Editing an antibody Fv against a Chroococcales lipoprotein

The target was a lipoprotein from Chroococcales, possibly a single domain of it. Its site consisted of a long loop and parts of the neighbouring strands and loops.

Target sequence: MSEESQSQVKENQQLPASVLKAVQNDLSKQTNLPAEEFKLMNATHESWTDGCLGLAKPDEMCSQALIDGWRVVITREKQTWVYRTDTNGRVIRQEN

Starting Fv: VH: EVQLVESGGGLVQPGRSLRLSCAASGFTFSDHQMHWVRQVPGKGLEWVSGIRPGNGGAGYVKSVKGRFTISRDNAKNSLYLQMNSLRAEDTALYYCVKQLDPKRPDDQYQSWGQGTLVTVSS VL: DIQMTQSPSTLSASVGDRVTITCRASQSVGHNLAWYQQKPGKAPKFLIYKASNLDRGTPSRFSGSGDGTEFSLTISSLQPDDFATYYCLETMFVPFTFGQGTKVEIK

Modelled complex:
């Protein structure tokens, strides 16, 4: 296996299960489809600019903290969703 | 020099309302996140509410959400806390707090007022 | 909401002692933790931001450390001016949460 292939596998395999579950459950509630139908496509480490993960709503206050976390791309059939999360999936936001 | 002067505290009965004010000077008020923090005399500190710079969004601790409203008037350099449906557990000294603007650092990371006392008792 | 637990609740010490106060978060807050000092009848005084950075005017005998869920405030040689109550604050998640405080008393 190439070093690039091993790096991509390690990155995807290092996504905490709690993050994947949080995103899948959110999509399940949103769509009324089973959570297991939503498959991880890609996950990358990110450092977000605030406690709202750079996705503050207009009427919302966010902490001024840098938040380590993930950008998670999920797919089901031909649809794709992108989420931003903190490290363990306690805070999640959908990009659109 | 940064100055924050709270007012509007007093003795009120449960279920009534008060409006706290904080007059700010010595900095560009509209550029700073502002907060209310309270302390029951002889007890610990509790963050109550905050508001983003400009006319931005607000946050609240769960115990006051839906009852308290933070607001600001940037033209008057003033921060407000409207406190409705007051309860005995809201009795505290209320502090106005300026948060450092990370884009415009001051000599102080935060500045606090002296507080205004709210007593909710029958 | 995050739970913040300080220990000890009260600490008796003498001038010149090395004092360490701990703060534990119920989940990771990264480096987003602040420390405050408060004397009776006074507003809190800001000491440390982002776990380890001394605010301007904080004496160099104060230091902060920690990352994630466990944090410490250390006073290397306690001075008479340091008898006070100390609070940690997590600054990562709204609503922000203070620890319950640690009172440092003269022995």
């Amino acid at each position: 296996m190439s070093e690039e292939s091993q790096s991509q596998v390690k990155e995807n395999q290092q996504l905490p299960a709690s993050v994947l579950k949080a995103v899948q459950n959110d999509l399940s509630k949103q769509t009324n489809l089973p959570a297991e139908e939503f498959k991880l496509m890609n996950a990358t480490h990110e450092s977000w600019t605030d406690g709202c993960l750079g996705l503050a709503k207009p009427d919302e206050m966010c902490s001024q903290a840098l938040i380590d976390g993930w950008r998670v791309v999920i797919t089901r059939e031909k649809q794709t969703w992108v989420y931003r999360t903190d490290t363990n999936g306690r805070v999640i936001r959908q990009e659109n | 020099e940064v100055q924050l002067v709270e007012s509007g505290g007093g003795l009120v009965q449960p279920g009534r309302s008060l409006r706290l004010s904080c007059a700010a000077s010595g900095f560009t008020f509209s550029d700073h996140q502002m907060h209310w923090v309270r302390q029951v005399p002889g007890k610990g500190l509790e963050w109550v509410s905050g508001i983003r710079p400009g006319n931005g969004g607000a946050g609240y601790v769960k115990s006051v959400k839906g009852r308290f409203t933070i607001s600001r008037d940037n033209a008057k350099n003033s921060l407000y806390l409207q406190m409705n449906s007051l309860r005995a557990e809201d009795t505290a000294l209320y502090y106005c707090v300026k948060q450092l603007d990370p884009k415009r650092p001051d000599d102080q990371y935060q500045s606090w007022g002296q507080g205004t006392l709210v007593t909710v008792s029958s | 909401d995050i739970q913040m637990t300080q220990s000890p609740s009260t600490l008796s010490a003498s001038v010149g002692d090395r004092v360490t106060i701990t703060c534990r978060a119920s989940q990771s807050v990264g480096h987003n933790l602040a420390w405050y000092q408060q004397k009776p009848g006074k507003a809190p005084k800001f000491l440390i931001y982002k776990a380890s950075n001394l605010d301007r005017g904080t004496p160099s005998r104060f230091s902060g450390s920690g990352d994630g869920t466990e944090f410490s405030l250390t006073i290397s040689s306690l001075q008479p001016d340091d008898f006070a109550t100390y609070y940690c604050l997590e600054t990562m998640f709204v609503p922000f949460t203070f620890g319950q405080g640690t009172k440092v008393e003269i022995k």

Numbering runs sequentially along each chain, and residues without a VH or VL label belong to the target. All structures and outcomes were computed predictions, with no experimental check.

At the start, M61 lay against VH Q33, W47 and R52 and VL V94 and F96, while Q64 met VH Q33 and P102. The VL loops also reached C62, S63, A65, L66, I67, R90 and V91. This design served as the current lead until an edit improved on it.

Trial 1. Carrying VL F93Q+V94Y, the binder was predicted to bind far worse than the current lead. In CDR-L3, VL F93 had rested on V91, and VL V94 on M61, C62 and S63. The variant could not be placed reliably, so its contacts were unknown. Either losing a hydrophobic ring or adding bulk beside the target loop could have been responsible.

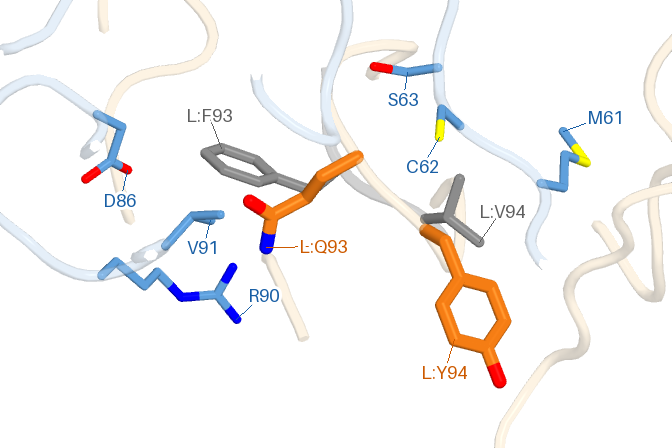
VL F93Q+V94Y laid onto the earlier pose near M61, C62, S63 and V91, with old side chains gray, new ones orange and target residues blue. Each close-up shows one of several predicted models, with close polar atoms joined by dashes; the text follows the consensus of the predictions, so the two can differ.

Trial 2. Introducing VL M92A greatly raised the predicted affinity. This CDR-L3 position kept its backbone hydrogen bond to S63 but gave up touching I67. VL F93 now reached I67 and G51, and VH A58 gained a backbone hydrogen bond with M61. Removing the long methionine probably let the neighbouring ring and the target settle closer together. This variant became the current lead.

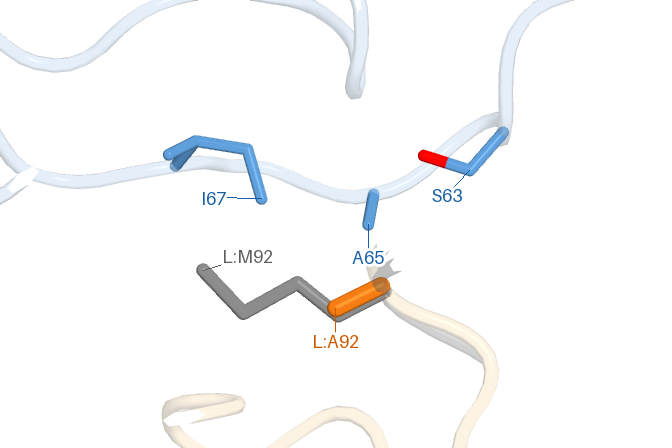
VL M92A beside S63, A65 and I67.

Trial 3. Against the current lead, VH G56S+VL G30D likely won on predicted binding. In CDR-L1, VL G30 had made no lasting contact, whereas the aspartate lay against D68 and hydrogen-bonded to its backbone. That bond may have outweighed the repulsion between the two acids. VH position 56, in CDR-H2, merely went from grazing D59 to grazing P58. Neither edit was isolated, and both were carried forward.

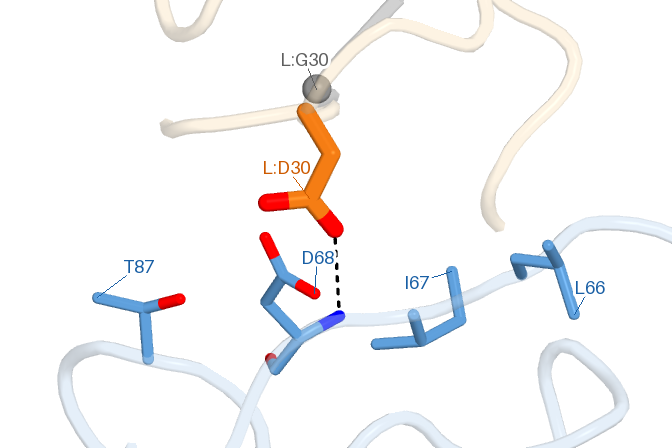
VL G30D near L66, I67, D68 and T87.

Trial 4. Carrying VL V94Y alone, the binder was impaired in modelled binding relative to the current lead. The tyrosine kept the valine's contacts with M61 and C62 and added S63. However, VH W47 lost M61, VH A58 lost its backbone bond with M61, and VH R52 lost its bond to the K57 backbone. The larger ring seemed to push the target loop away from VH.

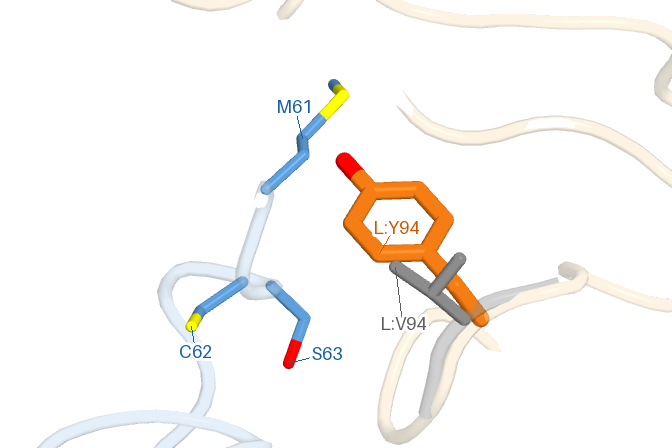
VL V94Y beside M61, C62 and S63.

Trial 5. For VH I51V+VL D30T, the computed consequence for complex formation was a large loss. VH position 51, in CDR-H2, only brushed M61 with either side chain. The threonine still touched D68 and removed the charge repulsion, but lacked the backbone hydrogen bond. That bond was the likelier cause, though the VH edit could have contributed.

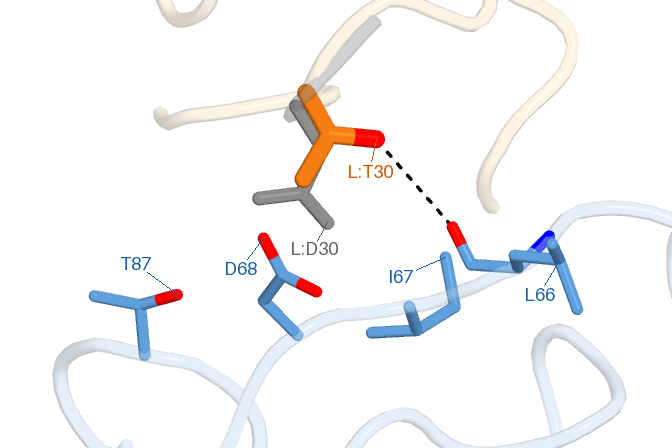
VL D30T near L66, I67, D68 and T87.

Trial 6. Carrying VH Q33G+P102L, the binder was expected to bind far worse than the current lead. Glycine in CDR-H1 gave up the glutamine's contacts with M61 and Q64, and leucine in CDR-H3 only skimmed Q64, where proline had sat firmly. The VH W47 contact with M61 and the VH R52 bond to K57 also disappeared. Together the edits probably stripped support from both protruding target side chains.

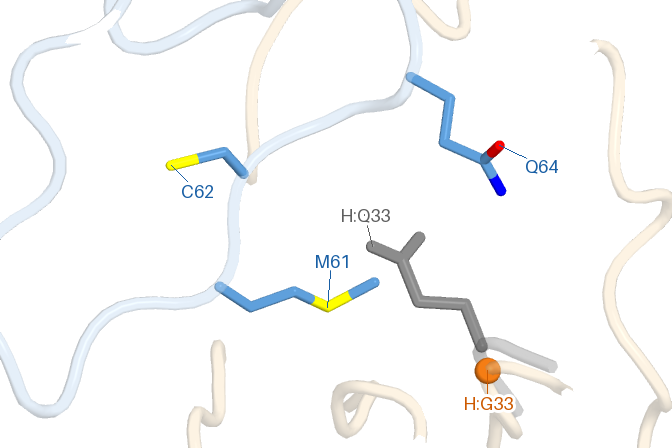
VH Q33G near M61, C62 and Q64.

Trial 7. Introducing VH Q33F+G54E raised the predicted affinity. Phenylalanine kept the contacts with M61 and Q64, and VH H35 now met M61 too. The VH R52 bond to K57 was lost, so it appeared dispensable. Aromatic rings pair well with methionine, which made VH F33 the plausible source, but it was not tested alone. VH position 54, in CDR-H2, had no lasting target contact before or after. The pair entered the current lead.

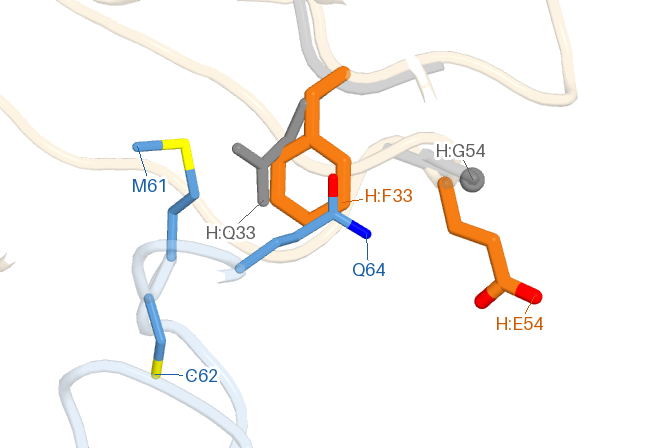
VH Q33F+G54E, with M61, C62 and Q64 drawn.

Trial 8. Against the current lead, VH Q99E likely tied on predicted binding. Glutamine and glutamate at this CDR-H3 position both hydrogen-bonded to Q64. They are similar in length and both can accept a bond, which may explain the tie. The glutamine stayed.

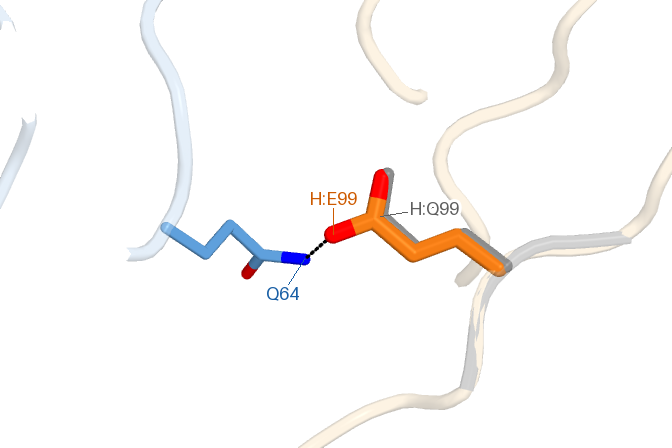
VH Q99E beside Q64.

Trial 9. Carrying VH L100N+VL F96L, the binder was weaker in modelled binding than the current lead. VH L100 in CDR-H3 had grazed Q64, and asparagine lost even that. In CDR-L3, VL F96 had pressed against S63, which leucine hardly reached. Both changes loosened contact with the target loop, and this trial could not separate them.

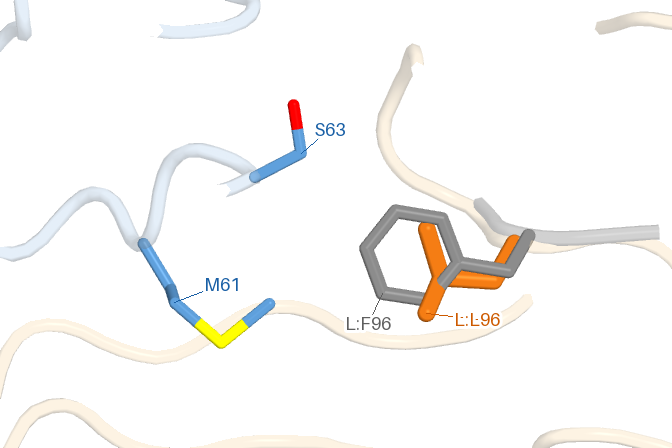
VL F96L near M61 and S63.

Trial 10. With VL D30I+T91V, the predicted effect on complex formation was a loss. Isoleucine touched I67 but could not replace the aspartate's hydrogen bond to the D68 backbone. VL position 91, in CDR-L3, stayed at the fringe of S63 and A65. As in trial 5, the result suggested that the polar bond mattered, although a second edit was again present.

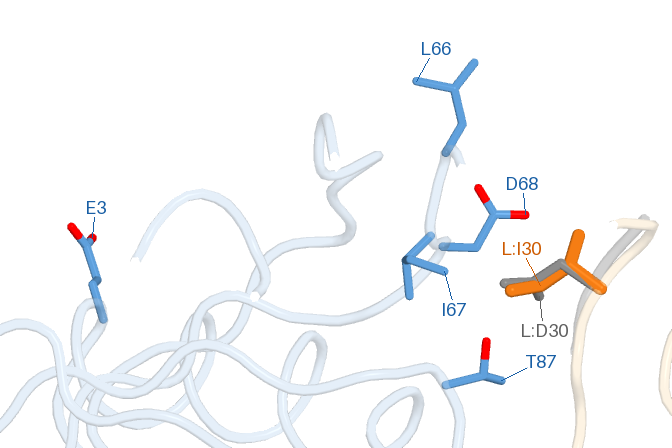
VL D30I, with L66, I67, D68 and T87 among the target residues drawn.

Trial 11. Carrying VH K103L, the binder was predicted to bind like the current lead. Neither side chain at this CDR-H3 position held a contact with the target, so removing the charge presumably changed little at the interface. The edit was not kept.

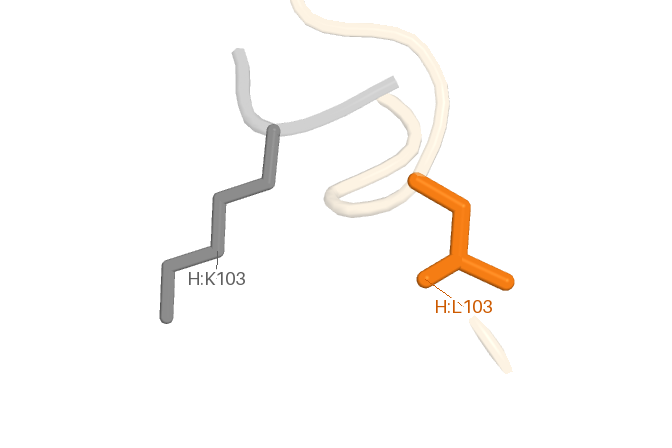
VH K103L, with the old binder laid onto the new pose and no target residue close enough to draw.

Trial 12. Introducing VH Q99E+VL T91R left the predicted affinity about the same. This time the glutamate only brushed Q64, without the hydrogen bond, and arginine remained as marginal to S63 and A65 as threonine had been. The Q64 bond therefore seemed to contribute little, unless the edits offset each other. Neither was adopted.

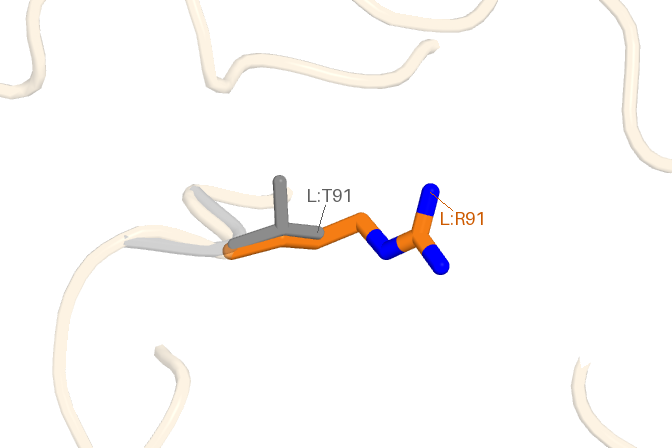
VL T91R, with no target residue near enough to draw.

Trial 13. Against the current lead, VH G50V+Q99S likely lost on predicted binding, and by a wide margin. VH G50 in CDR-H2 had lain just at the edge of M61, and VH Q99 had bonded to Q64. No dependable complex emerged. Valine may have filled space that M61 needed, while serine was probably too short to reach Q64.

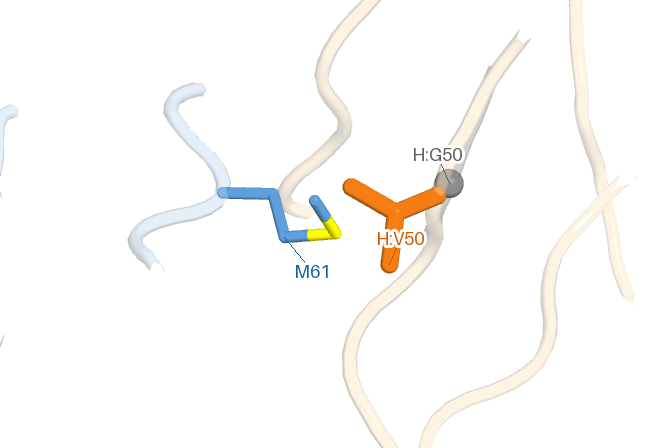
VH G50V laid onto the earlier pose beside M61.

Trial 14. Carrying VL F93L+F96N, the binder was severely impaired in computed binding relative to the current lead. VL F93 had covered G51, I67 and V91, and VL F96 had met S63. The variant's placement was too uncertain to read contacts from. Removing both rings probably cost CDR-L3 much of its broad nonpolar surface.

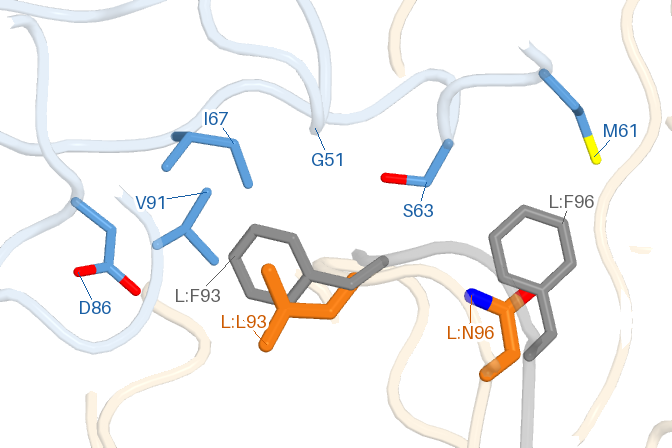
VL F93L+F96N, with G51, M61, S63, I67 and V91 among the residues drawn.

Trial 15. For VH G50L+A58V, the modelled consequence for complex formation was a large loss. In CDR-H2, VH G50 had bordered M61, and VH A58 had made backbone hydrogen bonds with D59 and M61. Again the binding position was unresolved. Such bonds require a close approach, which either larger side chain could have blocked.

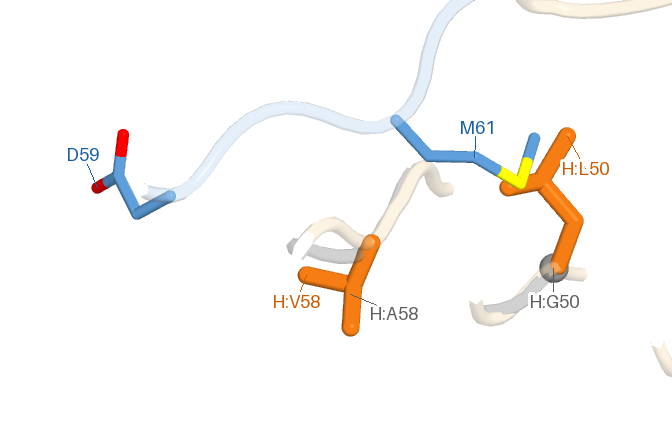
VH G50L+A58V laid onto the earlier pose near D59 and M61.

Trial 16. Carrying VH S56I+L100M, the binder was predicted to bind far worse than the current lead. Serine had skimmed P58 and D59, and isoleucine skimmed only D59. Methionine lost the leucine's faint contact with Q64, and VL D30 no longer rested against D68. These small shifts did not explain so large a drop.

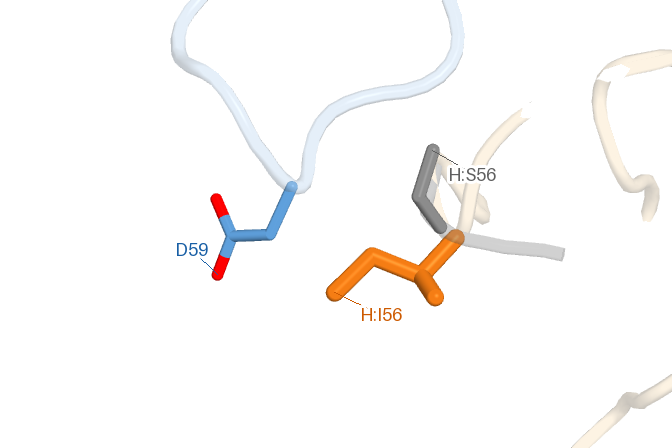
VH S56I beside D59.

Trial 17. Introducing VH Y109S kept the predicted affinity about level. This CDR-H3 position made no lasting target contact with either residue. VL D30 again stopped resting against D68, which suggested that this contact, as distinct from the hydrogen bond, mattered little. The tyrosine was retained.

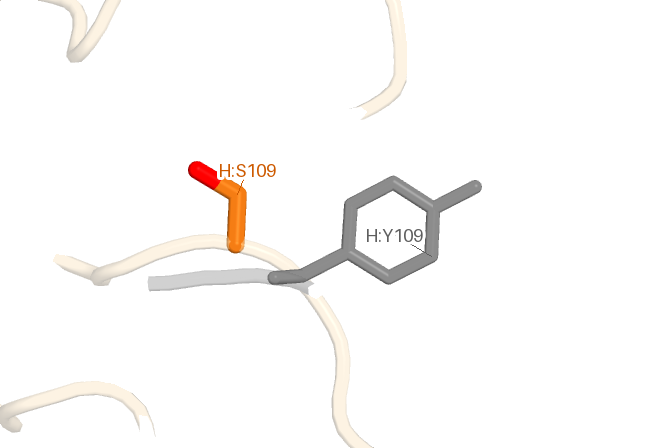
VH Y109S, with no target residue within drawing range.

Trial 18. Against the current lead, VL F96L alone likely lost on predicted binding. As in trial 9, leucine only grazed S63, where phenylalanine had made full contact. This edit was thus enough to cause a loss of the kind seen there, probably because the smaller side chain left a gap against the loop.

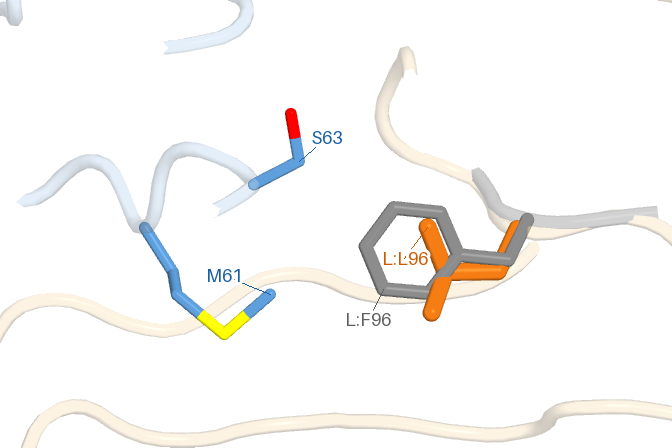
VL F96L beside M61 and S63.

The best design was the one from trial 7, carrying VH Q33F+G54E+G56S and VL G30D+M92A. It was predicted to bind far better than the start, with a confidently modelled interface.

Final Fv: VH: EVQLVESGGGLVQPGRSLRLSCAASGFTFSDHFMHWVRQVPGKGLEWVSGIRPENSGAGYVKSVKGRFTISRDNAKNSLYLQMNSLRAEDTALYYCVKQLDPKRPDDQYQSWGQGTLVTVSS VL: DIQMTQSPSTLSASVGDRVTITCRASQSVDHNLAWYQQKPGKAPKFLIYKASNLDRGTPSRFSGSGDGTEFSLTISSLQPDDFATYYCLETAFVPFTFGQGTKVEIK

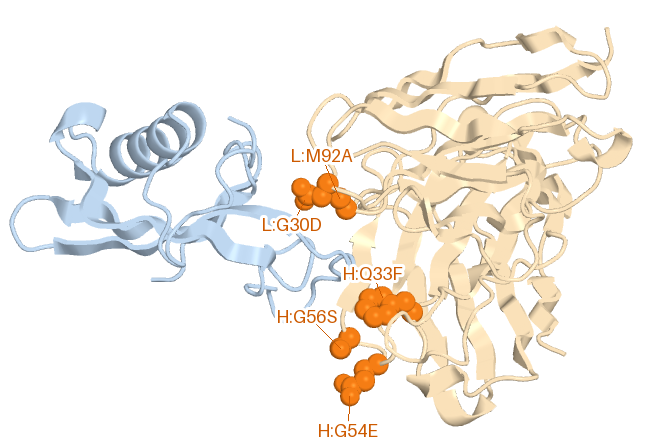
The whole final complex, with the target pale blue, the binder pale orange and side chains that differ from the start as orange spheres.

Overall, the predictions favored a close fit around the target stretch from M61 to D68. M61 was enclosed by VH F33, H35, W47 and R52 and VL V94, with small residues at VH 50 and 58 apparently leaving room for it and for backbone pairing. Q64 lay against VH F33 and P102 and bonded to VH Q99, where glutamate also served. In CDR-L3, the favored pattern was alanine at VL 92, phenylalanine at VL 93 against G51, I67 and V91, compact valine at VL 94, and phenylalanine at VL 96 against S63. In CDR-L1, VL N32 bonded to the L66 backbone, and aspartate at VL 30 appeared useful for reaching the D68 backbone despite the like charge.

The clearest things to avoid, from single edits, were a long methionine at VL 92, a bulky tyrosine at VL 94 and leucine in place of the ring at VL 96. Paired edits also argued, less directly, against enlarging VH 50 or 58, removing the side chain at VH 33, or replacing VL D30 or F93. Edits away from the target, at VH 103 and 109, brought no predicted gain.